The surface this binder covers is mostly beta strand, with some adjoining loop, and it mixes nonpolar, polar and positively charged side chains. It belongs to a BIG2 domain-containing protein from the Bacteroidota/Chlorobiota group, possibly as one domain of a longer chain.

Target sequence: MKIEMLLLTVISLFALSCSTEPEPRAHIAVFPTTMTLKVGTSRPASAIVRDYKGIAPTIVWFSRGGAVALFPVSGTLVTVTGRQVGVDAARATVSSYTVDDGFLTVTVTR

The binder is a nanobody, numbered sequentially along its chain rather than by an antibody scheme.

Starting design: QVQLVESGGGLVQAGGSLRLSCAASGSISRFPIVGWYRQAPGKQRELVAAITNEGNTIYADSVKGRFTLSRDNAKNTVYLQMNSLKPEDTAVYYCNVTGDEDYWGQGTQVTVSS

Here is the predicted structure of the unmutated complex.
Amino acid sequence: MKIEMLLLTVISLFALSCSTEPEPRAHIAVFPTTMTLKVGTSRPASAIVRDYKGIAPTIVWFSRGGAVALFPVSGTLVTVTGRQVGVDAARATVSSYTVDDGFLTVTVTR
Amino acid sequence: QVQLVESGGGLVQAGGSLRLSCAASGSISRFPIVGWYRQAPGKQRELVAAITNEGNTIYADSVKGRFTLSRDNAKNTVYLQMNSLKPEDTAVYYCNVTGDEDYWGQGTQVTVSS
Repeated sequence: MKIEMLLLTVISLFALSCSTEPEPRAHIAVFPTTMTLKVGTSRPASAIVRDYKGIAPTIVWFSRGGAVALFPVSGTLVTVTGRQVGVDAARATVSSYTVDDGFLTVTVTR
Repeated sequence: QVQLVESGGGLVQAGGSLRLSCAASGSISRFPIVGWYRQAPGKQRELVAAITNEGNTIYADSVKGRFTLSRDNAKNTVYLQMNSLKPEDTAVYYCNVTGDEDYWGQGTQVTVSS
């Protein structure tokens, strides 16, 4: 009687364990994530695709506002130039929507 | 923490060459970007060149074709080869590493006489 109940309990425990953690999402890491520039000055920023299966797609950079200029707009390394006083962001993205964008916040001062 | 020490500055005639070195006390590969900046008297510090761990480089337009940035990870050192120097290249040159934190060297003087 006790042995039969113990065996049924063990079988039930094994049937409950069937899932694993999902794989990490691919994303773009940006370095630095914040920066301060004076108008007319420049600093570099870089980005790398992480947790991507296979050859990572080419990174493209966009600015959200008009406070900074970015050059070149394609690749892992960009020059960020302060154009106007304000707060802006540079967005690093790839053509695959399975990869989360990376962001750099830029404060431009006089 | 990392300390950066620049060397190789000095006085040179226009058209001459200098090679700047930046030696780091810690691993420079920990930082995504290593760069050179310069500051002339009364002017803002400006980016000259930068290099990533993967060897990708950018240069200021004023130095393209004349300056070459390279790195030697075994020696933990970054080099700036400066050729065809002009009087307007006269400045204090600073080494920098960029990542979540920035570290700067003390600078080395480059003076280009006409």

Nothing here is measured by experiment: structures and binding effects alike are computed predictions. Each candidate makes one or more swaps in the baseline, the best design so far, and is compared with it.

Problem: What happens with Asp100Trp, in the binder's CDR3 loop?

Solution: Predicted binding is much weaker. Asp100 has no stable contact with the target, and with tryptophan the complex cannot be placed reliably. Lost contacts do not explain this, though the large ring may disturb the loop.

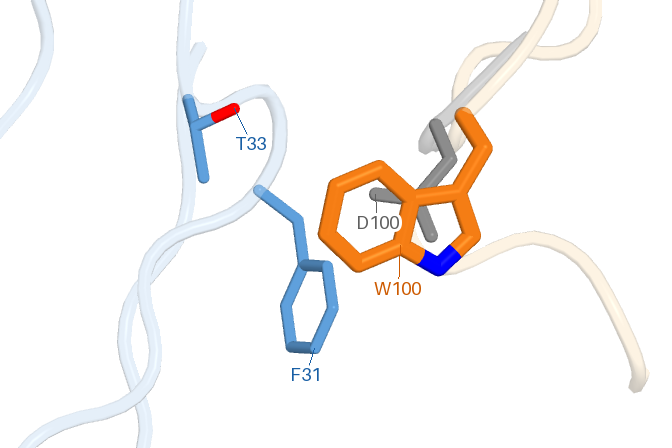
Asp100Trp near target Phe31 and Thr33, with the old side chain gray, the new one orange and target residues blue. Here and below, any dashes link polar atoms that lie close in one sampled model; the description keeps to bonds found in a majority of the models.

Problem: How do Ala50Phe and Glu54Ile fare together in CDR2?

Solution: The pair is predicted to weaken binding. Phe50 rests on target Pro44, as alanine does, while Ile54 loses glutamate's faint touch on target Ile48. Binder Thr98 gains target Pro44 but loses target Pro32 and its hydrogen bond to target Arg43, and binder Ile58 leaves Pro44. Neither swap can be blamed alone.

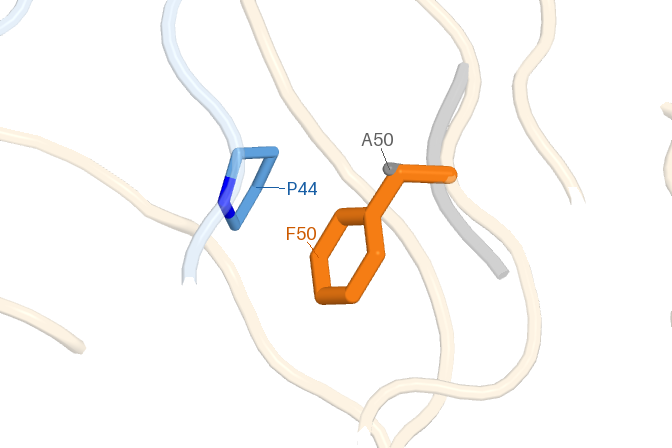
Ala50Phe beside target Pro44.

Problem: What does Ile58Glu do in CDR2?

Solution: It is predicted to be severely damaging. Isoleucine lies against target Pro44, Leu77 and Thr79, whereas glutamate meets Pro72 and Leu77. These nonpolar neighbours offer no partner for a charge, which probably makes it costly to bury.

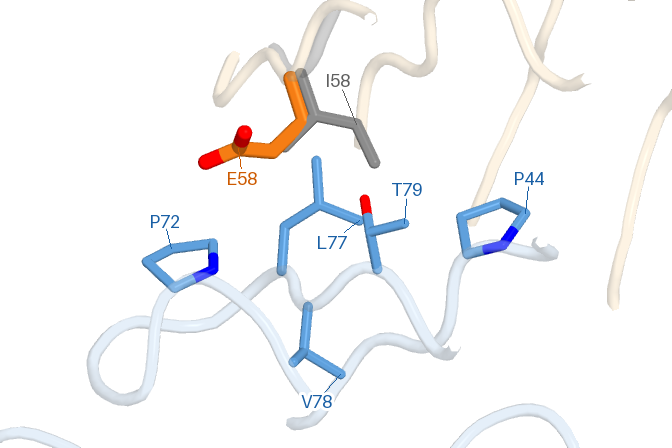
Ile58Glu among target Pro44, Pro72, Leu77, Val78 and Thr79.

Problem: How does Asn96Phe, at the base of CDR3, affect binding?

Solution: The modelled interaction gets far weaker. Asn96 only grazes target Arg43, and phenylalanine leaves no trustworthy binding arrangement. The ring may crowd the space around the arginine.

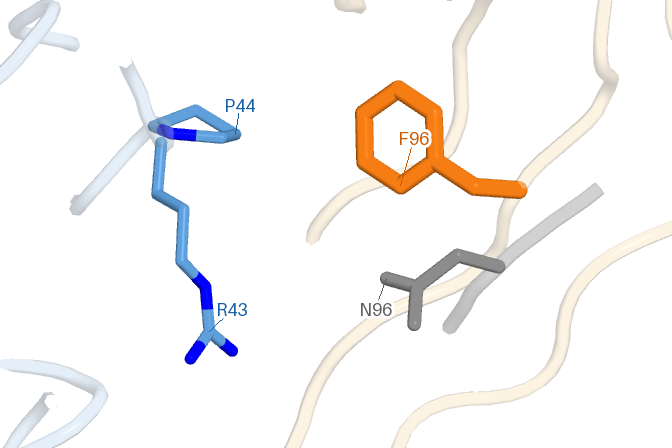
Asn96Phe near target Arg43 and Pro44.

Problem: What follows from combining Ile33Leu in CDR1 with Ile58Glu?

Solution: This candidate is a much poorer predicted binder. Ile33 lies along target Pro44, Ala45 and Ser46, and Ile58 also meets Pro44, but after the swaps the binder's position is uncertain. Ile58Glu is already very damaging alone, so leucine's share is unknown.

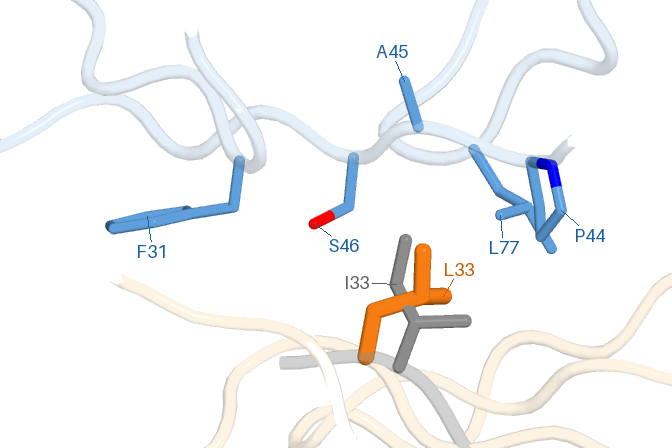
Ile33Leu with target Phe31, Pro44, Ala45, Ser46 and Leu77.

Problem: What about Ile33Met by itself?

Solution: It is predicted to weaken binding greatly. Isoleucine's fit against the target strand from Pro44 to Ser46 gives way to an unreliable model. Methionine is also nonpolar, so isoleucine's compact, branched shape probably matters.

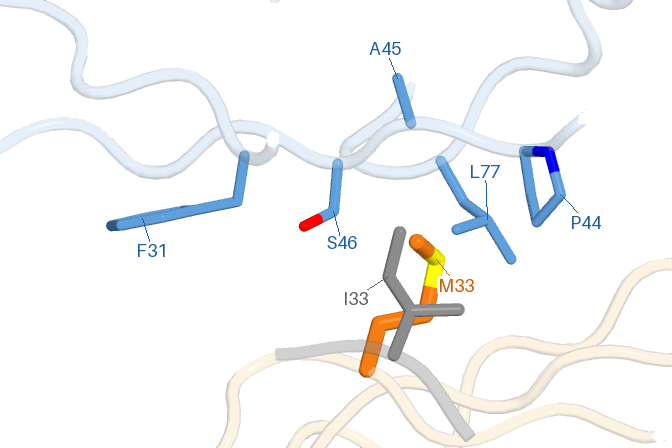
Ile33Met with target Phe31, Pro44, Ala45, Ser46 and Leu77.

Problem: How does the binder respond to Thr52Tyr in CDR2?

Solution: Predicted binding is far weaker. Threonine sits against target Leu77, while tyrosine yields no convincing complex, perhaps because a spot that suits a short side chain has no room for a ring.

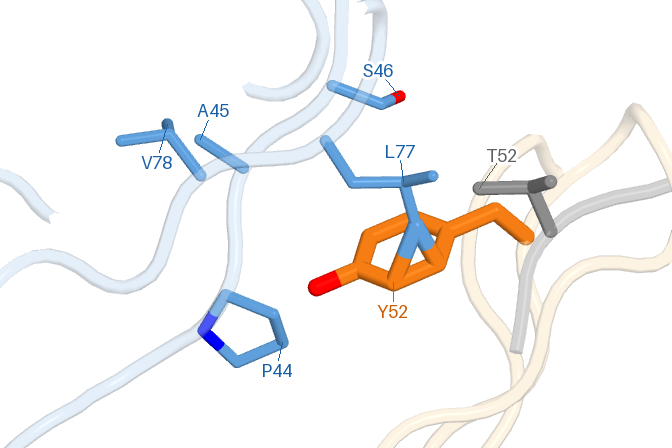
Thr52Tyr with target Pro44, Ala45, Ser46, Leu77 and Val78.

Problem: What is the effect of Asp102Ser in CDR3?

Solution: The swap is predicted to be highly damaging. Aspartate forms a salt bridge with target Arg43, whereas the shorter, neutral serine makes no lasting contact. The charge pair appears to be an anchor.

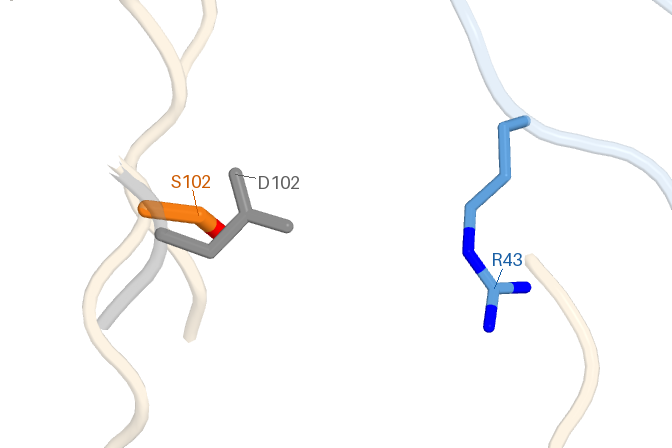
Asp102Ser beside target Arg43.

Problem: And Asp102Glu at the same position?

Solution: It is predicted to be tolerated, with little change. Glutamate keeps the salt bridge to target Arg43, although binder Thr98 loses its hydrogen bond to that residue. Charge seems to matter more than length. With no gain, the baseline stays.

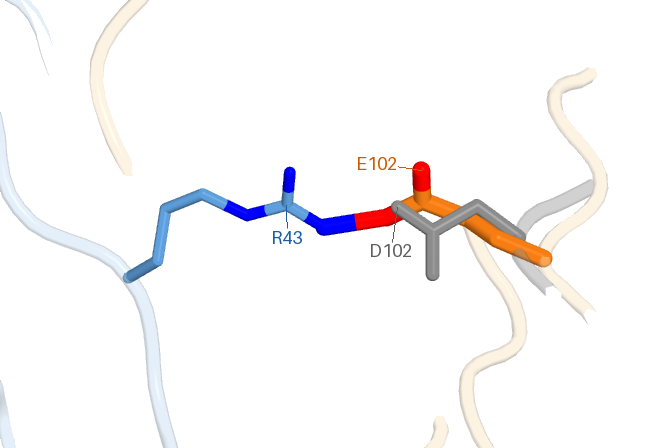
Asp102Glu beside target Arg43.

Problem: How does Asn96Tyr fare in CDR3?

Solution: This is a far poorer predicted binder. In place of asparagine's light touch on target Arg43, there is no dependable complex. Tyrosine's hydroxyl offers no rescue over phenylalanine, suggesting that bulk is the difficulty.

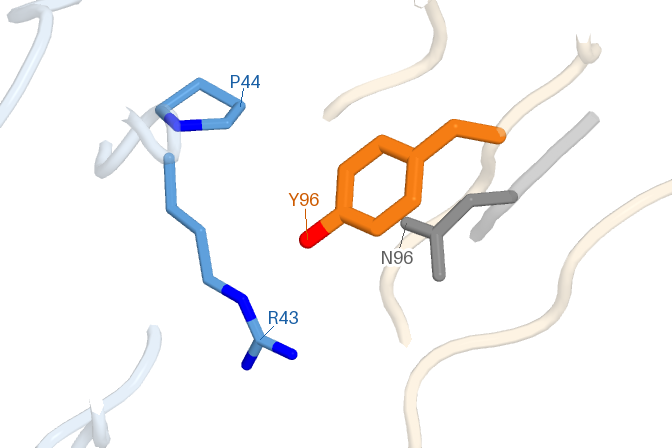
Asn96Tyr near target Arg43 and Pro44.

Problem: What comes of Ala50Ser in CDR2 together with Thr98Met in CDR3?

Solution: The pair is predicted to strengthen binding, and both swaps enter the baseline. Ser50 stays on target Pro44. Met98 gives up threonine's hydrogen bond to target Arg43 but spreads from target Pro32 across Phe31, Arg43 and Pro44. Binder Ile33 gains target Phe31, binder Tyr37 settles against Arg43, and binder Ile58 trades Pro44 for target Val78. Broader packing plausibly helps, but neither swap is tested alone.

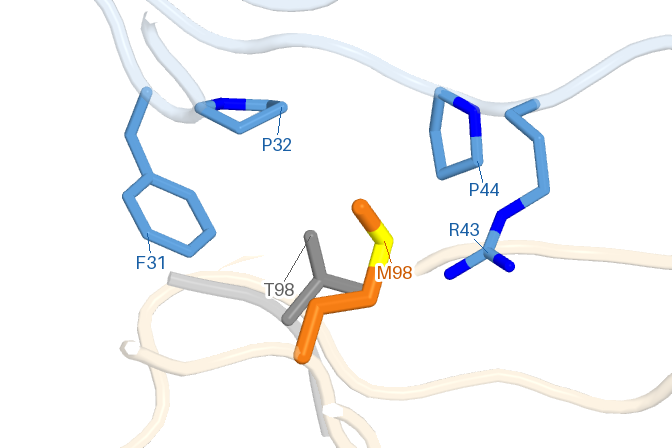
Thr98Met with target Phe31, Pro32, Arg43 and Pro44.

Problem: What happens with Asn56Gly in CDR2 plus Gly99Leu in CDR3?

Solution: The modelled interaction gets much weaker. Gly56 loses asparagine's hydrogen bond to target Thr76 and scarcely reaches Leu77. Leu99, like glycine, only skims target Phe31. Target Arg43 also loses its hydrogen bond with binder Tyr37 and its packing with Tyr37 and binder Met98. Either swap could be responsible, since adding or removing glycine alters a loop's flexibility.

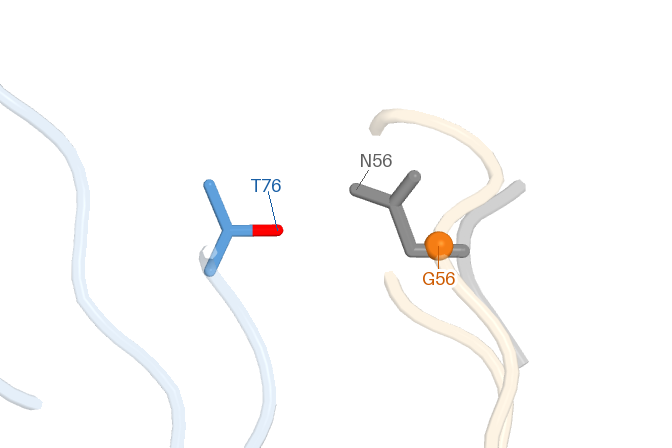
Asn56Gly beside target Thr76.

Problem: What does Asn56Ala do on its own?

Solution: It is predicted to be advantageous and joins the baseline. The hydrogen bond to target Thr76 goes, and alanine's methyl group nestles against target Leu77. That small nonpolar contact seems worth more than a hydrogen bond for which water can compete.

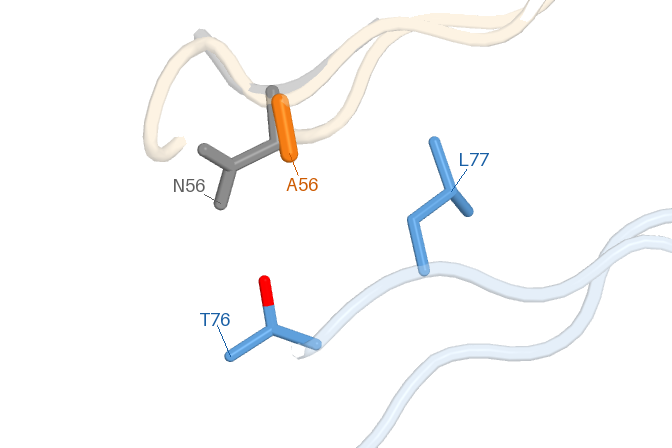
Asn56Ala beside target Thr76 and Leu77.

Problem: How does Asp102Glu behave on this baseline?

Solution: Predicted binding is essentially unchanged. Either acid pairs with target Arg43, which again points to charge as the requirement. Aspartate stays.

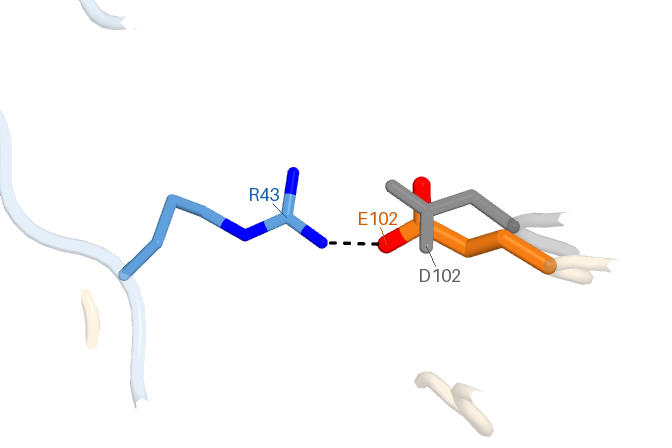
Asp102Glu with target Arg43.

Problem: What does Ile58Thr do in CDR2?

Solution: The swap is predicted to be tolerated, without a gain, so it is not kept. Isoleucine touches target Leu77 and Val78, and threonine retains Leu77. Being branched and uncharged, it may preserve enough of the fit.

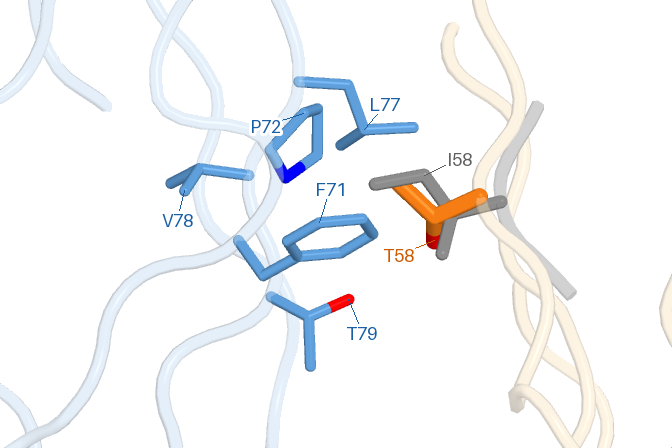
Ile58Thr with target Phe71, Pro72, Leu77, Val78 and Thr79.

Problem: And Ile58Leu?

Solution: This candidate is a better predicted binder and becomes the baseline. Leucine keeps target Leu77 and Val78 and adds Pro72. It branches farther from the backbone, which may fit this patch better. Glutamate also reaches Pro72, so the benefit probably depends on doing so with a nonpolar group.

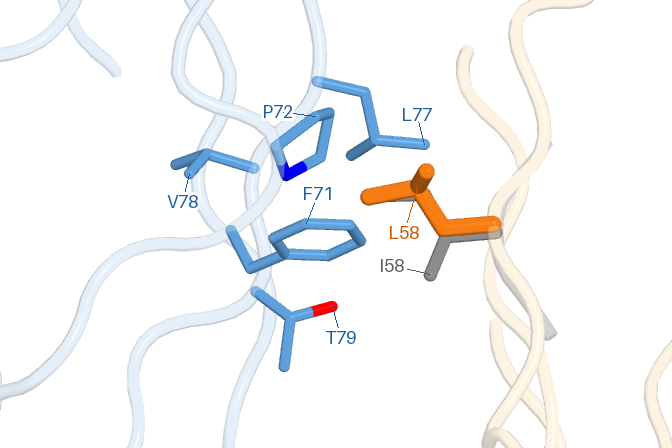
Ile58Leu with target Phe71, Pro72, Leu77, Val78 and Thr79.

Problem: What is the effect of Ala56Gly in CDR2?

Solution: Predicted binding is weaker, so alanine stays. Without the methyl group, packing on target Leu77 fades to a graze, and binder Met98 loses contact with target Arg43. Glycine may also loosen the loop.

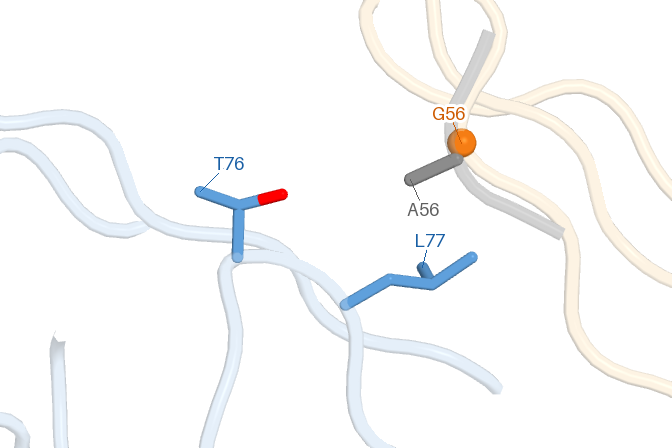
Ala56Gly beside target Thr76 and Leu77.

Problem: How does Pro32Ile fare in the binder's CDR1?

Solution: The modelled interaction stays about the same, and proline is retained. Both side chains lean on target Phe31, suggesting that either nonpolar shape serves, although binder Met98 slips off target Arg43.

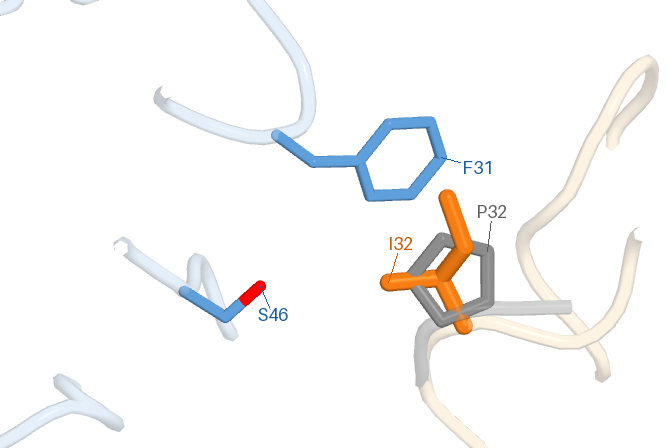
Binder Pro32Ile near target Phe31 and Ser46.

The best design overall carries Ala50Ser, Asn56Ala, Ile58Leu and Thr98Met. It is a far better predicted binder than the start, and its interface is modelled with confidence.

Final design: QVQLVESGGGLVQAGGSLRLSCAASGSISRFPIVGWYRQAPGKQRELVASITNEGATLYADSVKGRFTLSRDNAKNTVYLQMNSLKPEDTAVYYCNVMGDEDYWGQGTQVTVSS

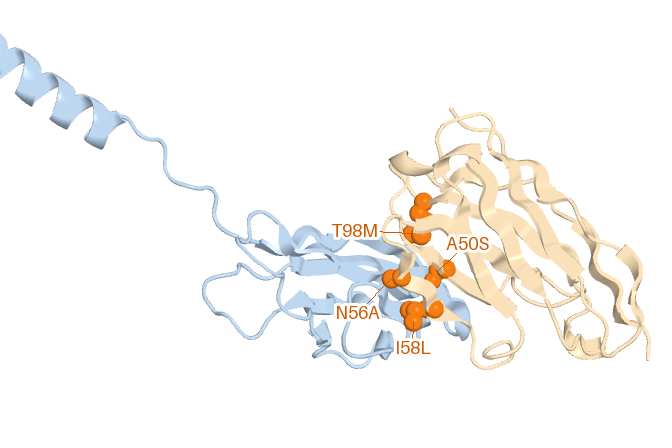
The whole final complex, with the target pale blue, the binder pale orange and side chains that differ from the start as orange spheres.

What, then, does this target want? The predictions favor an acid at binder position 102, either aspartate or glutamate, to pair with target Arg43, which also hydrogen-bonds to framework Tyr37. Around target Phe31 and Pro44, they favor nonpolar packing from binder Ile33 and Met98, the latter tested only alongside Ser50, with proline or isoleucine at binder position 32. Framework Leu47 covers target Ser42 to Pro44 and framework Gln44 meets target Thr41, though neither is varied. Around target Leu77, the favored binder residues are a compact threonine at 52, alanine at 56 and leucine at 58.

The predictions argue against aromatic rings at binder positions 52, 96 and 100, methionine at 33, glycine at 56, a negative charge at 58, and loss of the charge at 102.